# A nanobody against a DUF3168 protein

The target was a DUF3168 domain-containing protein from a marine sediment metagenome, and the sequence used may represent just one domain of it. Its site was a patch of beta strands and adjoining loops, mixing charged and hydrophobic side chains.

Target sequence: MIDAVAAIREVLLADAALVVKVGDRVYLQRLPEGHDFDNQAVVLTIRGGSTDLYVPFIRPSVQFQCWGKDTIDAQETYRLLHDALHDKSRVAVGSGFLVYAFEEVHGQNLIDPDSKRPYVVAMFRAILRKD

Starting nanobody: QVQLQESGGGLVQAGGSLRLSCAASGRGFDDYEIAWFRQTPGKEREFVAAIVLKYGILLYADSVKGRLTISRGNAKNTVSLQMNVLKPDDTAVYYCAARGITSLGGYDYWGQGTQVTVSS

Folding the sequences together gives this model.
Amino acid sequence: MIDAVAAIREVLLADAALVVKVGDRVYLQRLPEGHDFDNQAVVLTIRGGSTDLYVPFIRPSVQFQCWGKDTIDAQETYRLLHDALHDKSRVAVGSGFLVYAFEEVHGQNLIDPDSKRPYVVAMFRAILRKD
Amino acid sequence: QVQLQESGGGLVQAGGSLRLSCAASGRGFDDYEIAWFRQTPGKEREFVAAIVLKYGILLYADSVKGRLTISRGNAKNTVSLQMNVLKPDDTAVYYCAARGITSLGGYDYWGQGTQVTVSS
Repeated sequence: MIDAVAAIREVLLADAALVVKVGDRVYLQRLPEGHDFDNQAVVLTIRGGSTDLYVPFIRPSVQFQCWGKDTIDAQETYRLLHDALHDKSRVAVGSGFLVYAFEEVHGQNLIDPDSKRPYVVAMFRAILRKD
Repeated sequence: QVQLQESGGGLVQAGGSLRLSCAASGRGFDDYEIAWFRQTPGKEREFVAAIVLKYGILLYADSVKGRLTISRGNAKNTVSLQMNVLKPDDTAVYYCAARGITSLGGYDYWGQGTQVTVSS
């Protein structure tokens, strides 16, 4: 069974422009405790998708949070994420094979009520081969 | 909501070719993924190929790769399945099916099927 989370993370970490800004700060589900909010980061969460027994691929819907020290910075994180993943096709990574990815919901600016920090939320669809 | 109708099935000799067509009615055709499935009596439905129309992405089952080709059809709102070097094992009822590209579920819309019979 393919690890969709690992595969998507590996695709992002292979993008030079994104990595220059976020480093390896591509996290799963939530920001780590003690995250320095002056740093740009991406958080991804799988939000479902069906697993069809007879179909040789999966189609997860993936939520991204794009963080930065202010709104301009968070928007930069979002543009870099978008460019790293939107319209990406036929990418082999260690954890799987990305057939295609595209944006479902354009980025929306939000403010985290606890940290008061801005972030952008967006939704992508990924299509991955089952191993 | 979309309605699908298959055509182009028939009887063909082994090694021959056949082109199936799936015609769709309704709005937003390009927002769908269109797939072909096939089913023989007493067996589970088998995925054959799919096209994500908006992006032109083609997906194939390993068993048919290289012999079957899915594409947009020549007519408006159609998808074609070109079937080459046909084998008796390709005998089945072929269905086209659709799902919205943002759907989280499976295929919600199905045609009635077209019979393909490959004789030796």

All structures and binding effects described here were computed, and none was measured. Numbering runs sequentially along each chain, without an antibody scheme.

At the start, the binder's framework residues Phe37, Glu44 and Phe47 covered target residues Tyr54 to Phe57. Glu33 in CDR1 formed a salt bridge with target Arg59, CDR2 lay against target Phe57, Tyr100 and Phe102, and CDR3 reached target Arg59, Glu104 and Arg125. Each variant added mutations to the best design so far, the incumbent, and was compared with it.

## CDR3 and CDR2 on the strands

The first variant combined R99L and T102Y, and predicted affinity rose sharply. Binder Arg99 had sat near two like charges, target Arg59 and Arg125; leucine kept the packing against Arg59 without that repulsion. Binder Tyr102 retained threonine's contact with target Glu104 and backbone hydrogen bond to target Arg125, and also reached target Phe102. Either change could have helped, and both were carried forward.

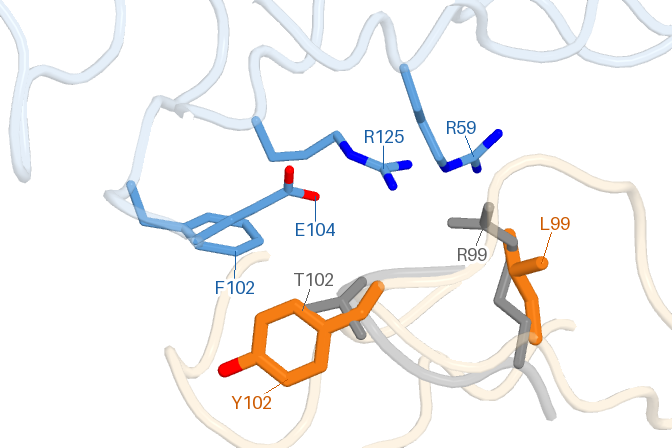
R99L and T102Y near target Arg59, Phe102, Glu104 and Arg125, with old side chains gray, new ones orange and target residues blue. In every panel, a dashed line is a polar contact in that particular model; the text follows the consensus of the predictions, so the two can differ.

With I57P and L59F in CDR2, the modelled interaction became much weaker. Binder Ile57 had rested on target Tyr100, and binder Leu59 on target Phe57 and Ile127, but the variant had no reliable pose. Proline may have distorted the backbone, or phenylalanine may have been too bulky.

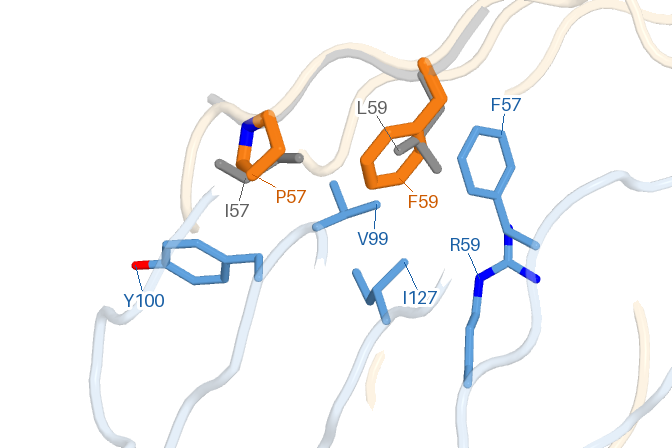
I57P and L59F, laid onto the earlier pose, with target Phe57, Tyr100 and Ile127.

## CDR3 beside target Gly48 to Ser50

L104S alone decreased predicted affinity. Binder Leu104 had only grazed target Arg47, Gly49, Ser50, Ser61 and Arg125, and serine brushed just Gly49 and Ser50. Binder Tyr107 gained contact with target Val55, but binder Ile101 lost target Phe102. The smaller side chain probably supported the loop less well.

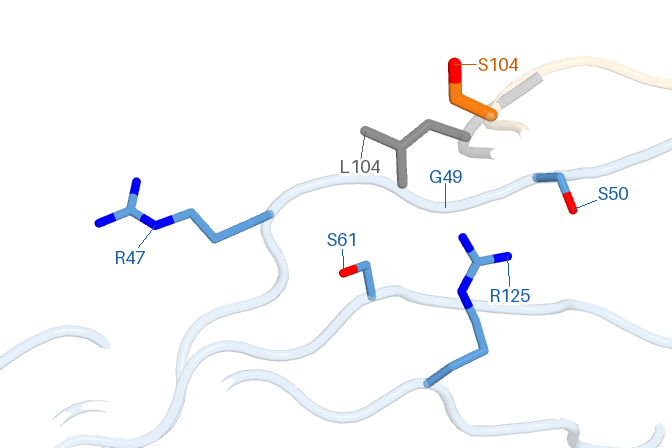
L104S with target Arg47, Gly49, Ser50, Ser61 and Arg125.

L104H, at the same position, increased predicted affinity greatly. Where leucine had made glancing contacts, histidine packed against target Gly48 and Gly49. Glycines leave the backbone exposed, which plausibly suited a flat ring. Binder Leu99 and the backbone of binder Ser103 also engaged target Ser50, while binder Tyr107 reached target Asp52. This variant became the incumbent.

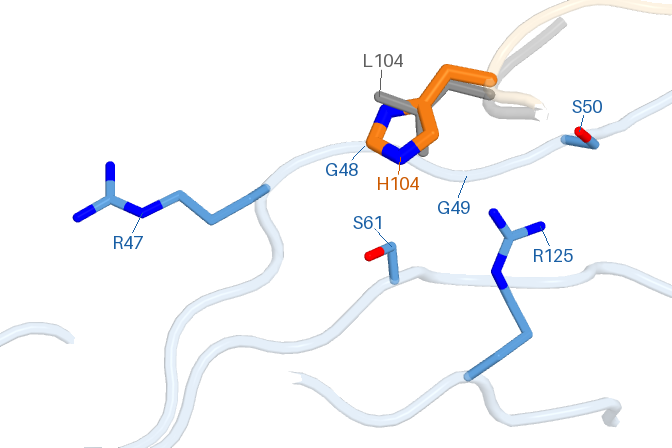
L104H with target Gly48, Gly49, Ser50 and Arg125.

## CDR3 around target Phe102 and Arg125

The pair Y102F and S103A was far inferior by the score. Each mutation removed a hydroxyl, yet binder residue 102 still touched target Phe102 and Glu104, and both positions kept their backbone hydrogen bonds. Binder His104 and Gly105 even gained bonds to the backbone of target Gly49. These contacts did not explain the loss.

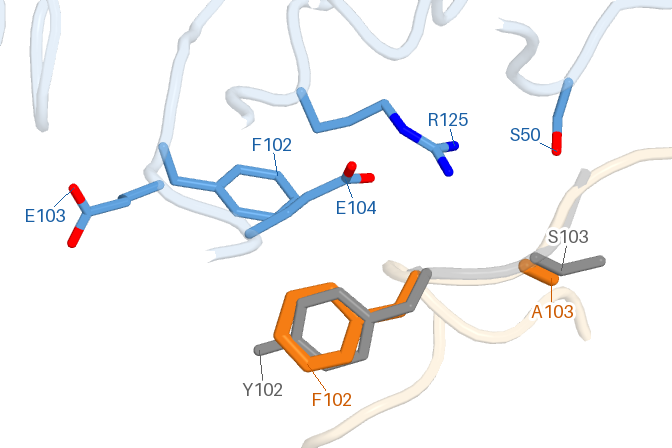
Y102F and S103A with target Ser50, Phe102, Glu104 and Arg125.

When Y102S was combined with H104L, predicted affinity fell steeply. The mutations removed the binder rings that had lain on target Phe102 and Glu104 and on target Gly48 and Gly49, and no dependable pose emerged. Leucine had already trailed histidine at 104, so serine's share was unknown.

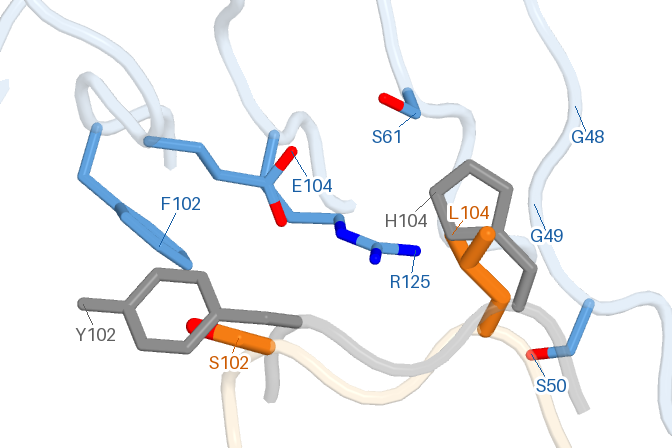
Y102S and H104L with target Gly48, Gly49, Phe102 and Glu104.

I101V with Y102R made the modelled interaction far weaker. Binder Ile101 and Tyr102 had both leaned on target Phe102, whereas the variant could not be placed with confidence. Arginine might have paired with target Glu104, but it also brought positive charge toward target Arg125 and removed an aromatic surface.

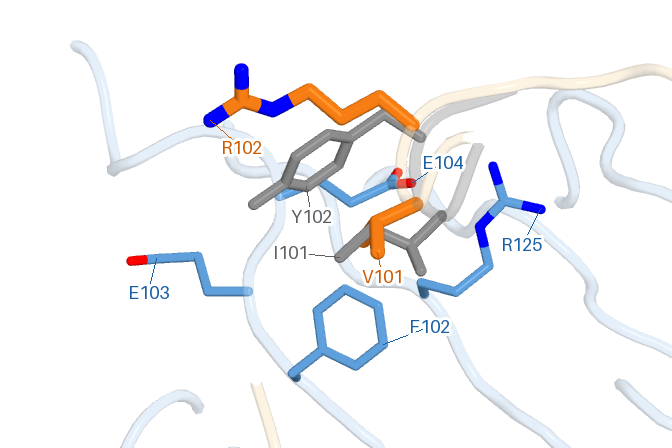
I101V and Y102R with target Phe102, Glu104 and Arg125.

After Y55F and Y102W, predicted affinity decreased greatly. Binder Phe55 covered target Tyr100 and Phe102 as tyrosine had. Binder Trp102 still met target Phe102 and Glu104, but its backbone hydrogen bond to target Arg125 disappeared. The larger ring may have displaced the loop, although the missing hydroxyl at binder position 55 could also have mattered.

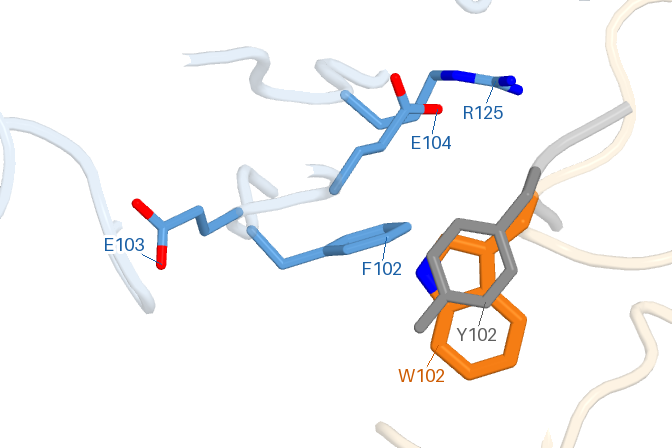
Y102W with target Phe102, Glu103, Glu104 and Arg125.

A variant carrying Y102T and H104Y ranked far below the incumbent by the score. Binder Thr102 kept the backbone bond to target Arg125 but lost the packing on target Phe102 and Glu104. Binder Tyr104 covered both target glycines, reached Arg125 and hydrogen-bonded to target Ser61. However, binder Ser103 and Gly105 lost their backbone bonds to target Ser50, and binder Asp62 approached the like charge of target Asp131. The new contacts apparently could not offset these costs.

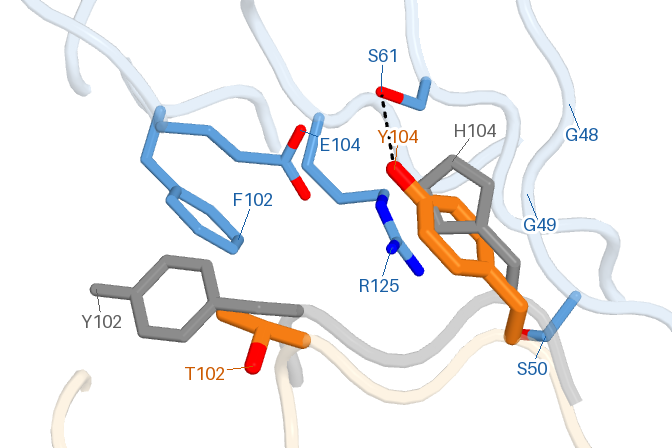
Y102T and H104Y with target Gly48, Gly49, Ser61, Phe102 and Arg125.

## The surroundings of target Arg59

The single mutation L99K produced a large fall in predicted affinity. Leucine had packed against target Ser50 and Arg59; lysine hydrogen-bonded to Ser50 but placed a positive charge beside Arg59. Binder His104 gained a bond to target Gly49, while binder Ser103 and Gly105 lost theirs to Ser50. Repulsion and lost packing were likely causes, suggesting that removing arginine had contributed to the first variant's gain.

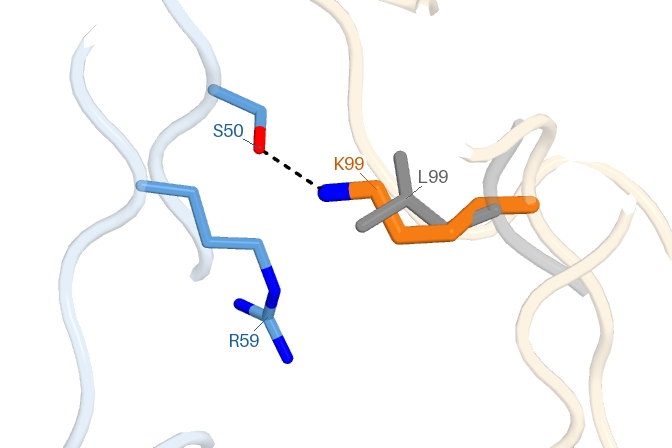
L99K with target Ser50 and Arg59.

E33L and L59Y together weakened the modelled interaction severely. Binder Glu33 had supplied the salt bridge to target Arg59, which leucine cannot form, and binder Leu59 had nestled among target Phe57, Val99 and Ile127. With no trustworthy pose, lost charge pairing could not be separated from possible crowding by tyrosine.

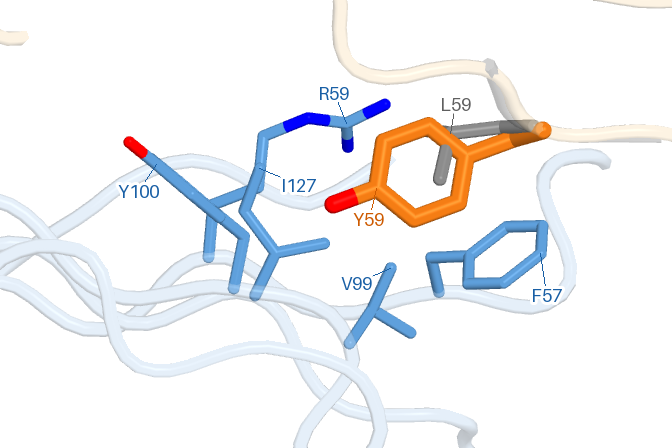
L59Y, laid onto the earlier pose, with target Phe57, Val99 and Ile127.

Predicted affinity also responded to Y107H alone, falling a long way. Binder Tyr107 had packed against target Asp52 and hydrogen-bonded to target Arg59. The variant's pose was uncertain, but the shorter histidine probably could not make both contacts. The residue that had helped at binder position 104 was no general substitute for other rings.

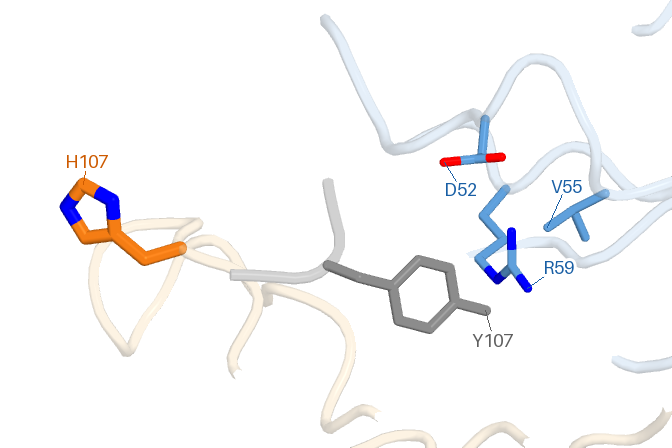
Y107H, laid onto the earlier pose, with target Asp52, Val55 and Arg59.

## The CDR2 edge and its CDR3 neighbours

I57V with L58E strengthened the modelled interaction. Valine preserved isoleucine's packing on target Tyr100. Binder Leu58 had made no steady contact, whereas Glu58 formed a backbone hydrogen bond to target Arg90. Its negative charge may also have suited that arginine, though no salt bridge appeared. Neither mutation was tested alone, and both entered the incumbent.

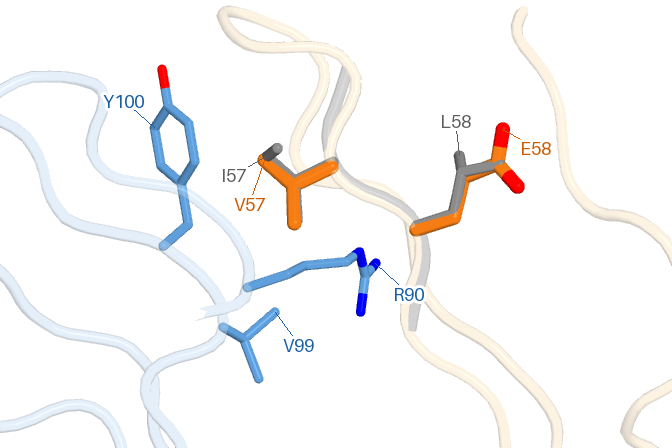
I57V and L58E with target Arg90, Val99 and Tyr100.

The combination of L59K and L99S sharply decreased predicted affinity. Binder Leu59 had touched target Phe57, Val99 and Ile127, and binder Leu99 target Ser50 and Arg59. No convincing pose remained. Putting a charge in the first, hydrophobic patch and shortening the side chain at the second were both plausible costs.

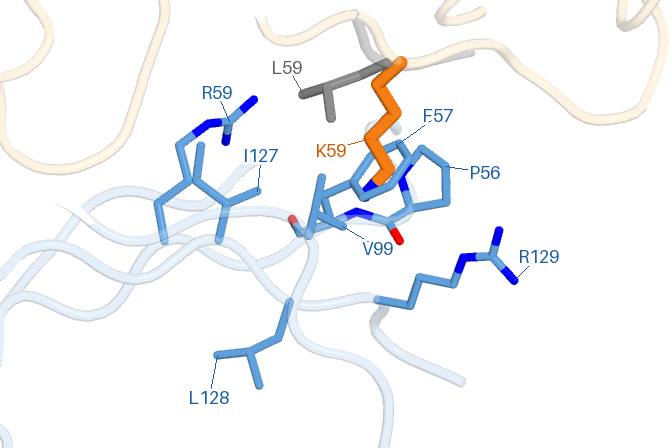
L59K, laid onto the earlier pose, with target Phe57, Val99, Ile127 and Arg129.

I101V, now on its own, was inferior by the score. Isoleucine had packed against target Phe102, while valine, one carbon smaller, only skimmed target Phe102, Glu104 and Arg125. Binder Arg45 also lost its packing on target Tyr54. The extra reach seemed useful, and the milder loss here suggested that Y102R had added to the earlier pair's decline.

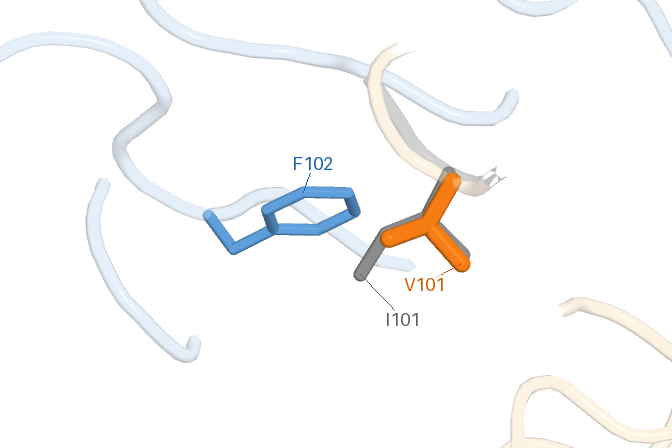
I101V with target Phe102.

With V57K and L59I, predicted affinity fell heavily. Binder Val57 had lain on target Tyr100, and binder Leu59 on target Phe57, Val99 and Ile127; the variant's placement was unreliable. Lysine may have been unwelcome near target Arg90, or isoleucine's different branching may have spoiled the fit.

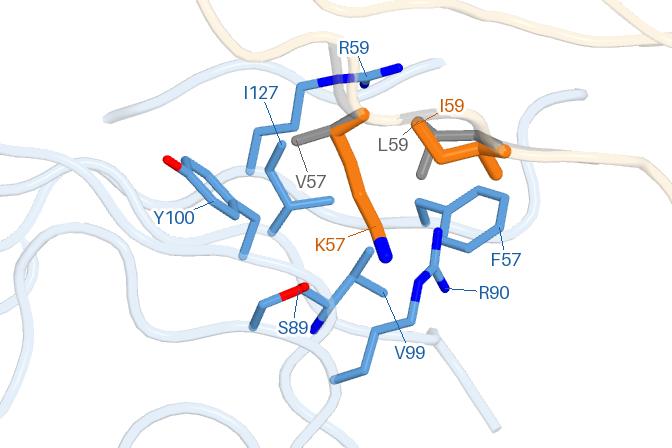
V57K and L59I, laid onto the earlier pose, with target Phe57, Arg90, Tyr100 and Ile127.

Pairing L59I with G105Y left the modelled interaction much weaker. Binder Ile59 kept target Phe57 and Val99 but missed Ile127. Binder Gly105 had made a backbone hydrogen bond to target Ser50, which tyrosine hardly touched, and binder Leu99 and Ser103 lost Ser50 too. Contacts gained by binder Glu33 and His104 did not compensate. Tyrosine may have disturbed a loop shape that needed glycine, but the two mutations were not separated.

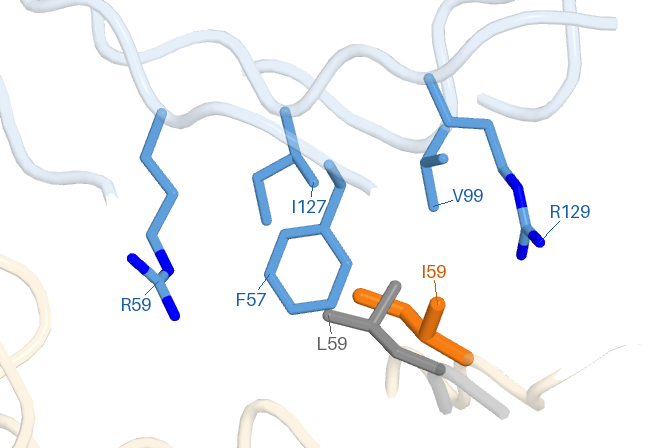
L59I with target Phe57, Val99 and Ile127.

L99R and H104L restored two starting residues, and predicted affinity decreased greatly. Binder Arg99 formed a salt bridge with target Asp52 but again sat beside the like charge of target Arg59, and binder Leu104 lost the packing on the target glycines. The pose shifted: CDR2 gained contacts with target Asp87, Ser89 and Tyr100, while binder Phe47 left target Phe57 and binder Tyr55 left target Phe102. The new salt bridge was apparently too little in return.

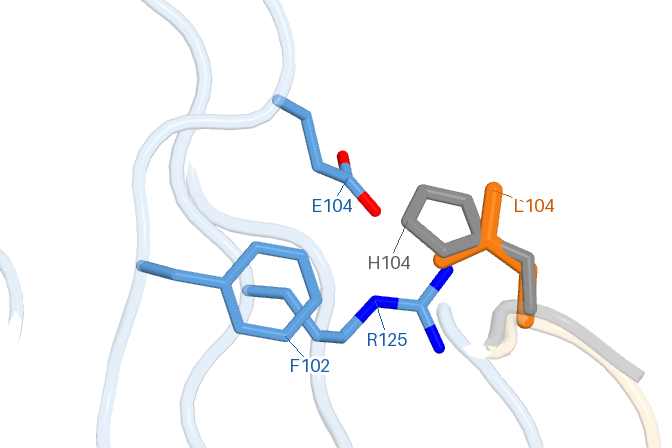
H104L, with the old binder laid onto the new pose, near target Phe102, Glu104 and Arg125.

## What the target wants from a binder

The best design overall carried I57V, L58E, R99L, T102Y and L104H. It was far superior to the start by the score, and its interface was predicted with confidence.

Final nanobody: QVQLQESGGGLVQAGGSLRLSCAASGRGFDDYEIAWFRQTPGKEREFVAAIVLKYGVELYADSVKGRLTISRGNAKNTVSLQMNVLKPDDTAVYYCAALGIYSHGGYDYWGQGTQVTVSS

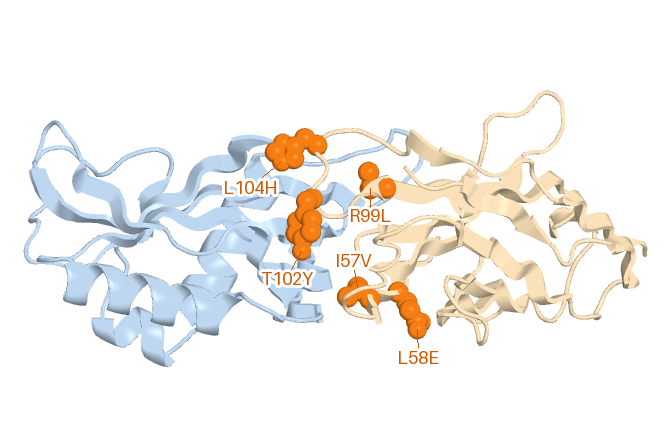
The final complex, with the target pale blue, the binder pale orange and side chains that differ from the start as orange spheres.

The predictions favored a CDR3 lying close against the target. Single mutations gave the clearest evidence: binder position 99 preferred neutral leucine beside target Arg59, 101 needed isoleucine's reach to target Phe102, 104 preferred histidine over target Gly48 and Gly49, and 107 needed tyrosine between target Asp52 and Arg59. Paired mutations gave less direct support to binder Tyr102, Ser103 and Gly105, whose backbones bonded to target Arg125 or Ser50.

Elsewhere, the favored binder offered Glu33 to target Arg59, Tyr55 and Val57 to target Tyr100, Glu58 to target Arg90, and Leu59 to target Phe57, Val99 and Ile127. Every variant replacing that leucine fared much worse, though each carried a second mutation. The binder's framework contacts with target Asp52 and Tyr54 to Phe57 completed the interface but were never varied.

The predictions argued against positive charge near target Arg59, smaller side chains at binder positions 101 and 104, and changes that loosened CDR3 from target Ser50, even when they added a hydrogen bond or salt bridge.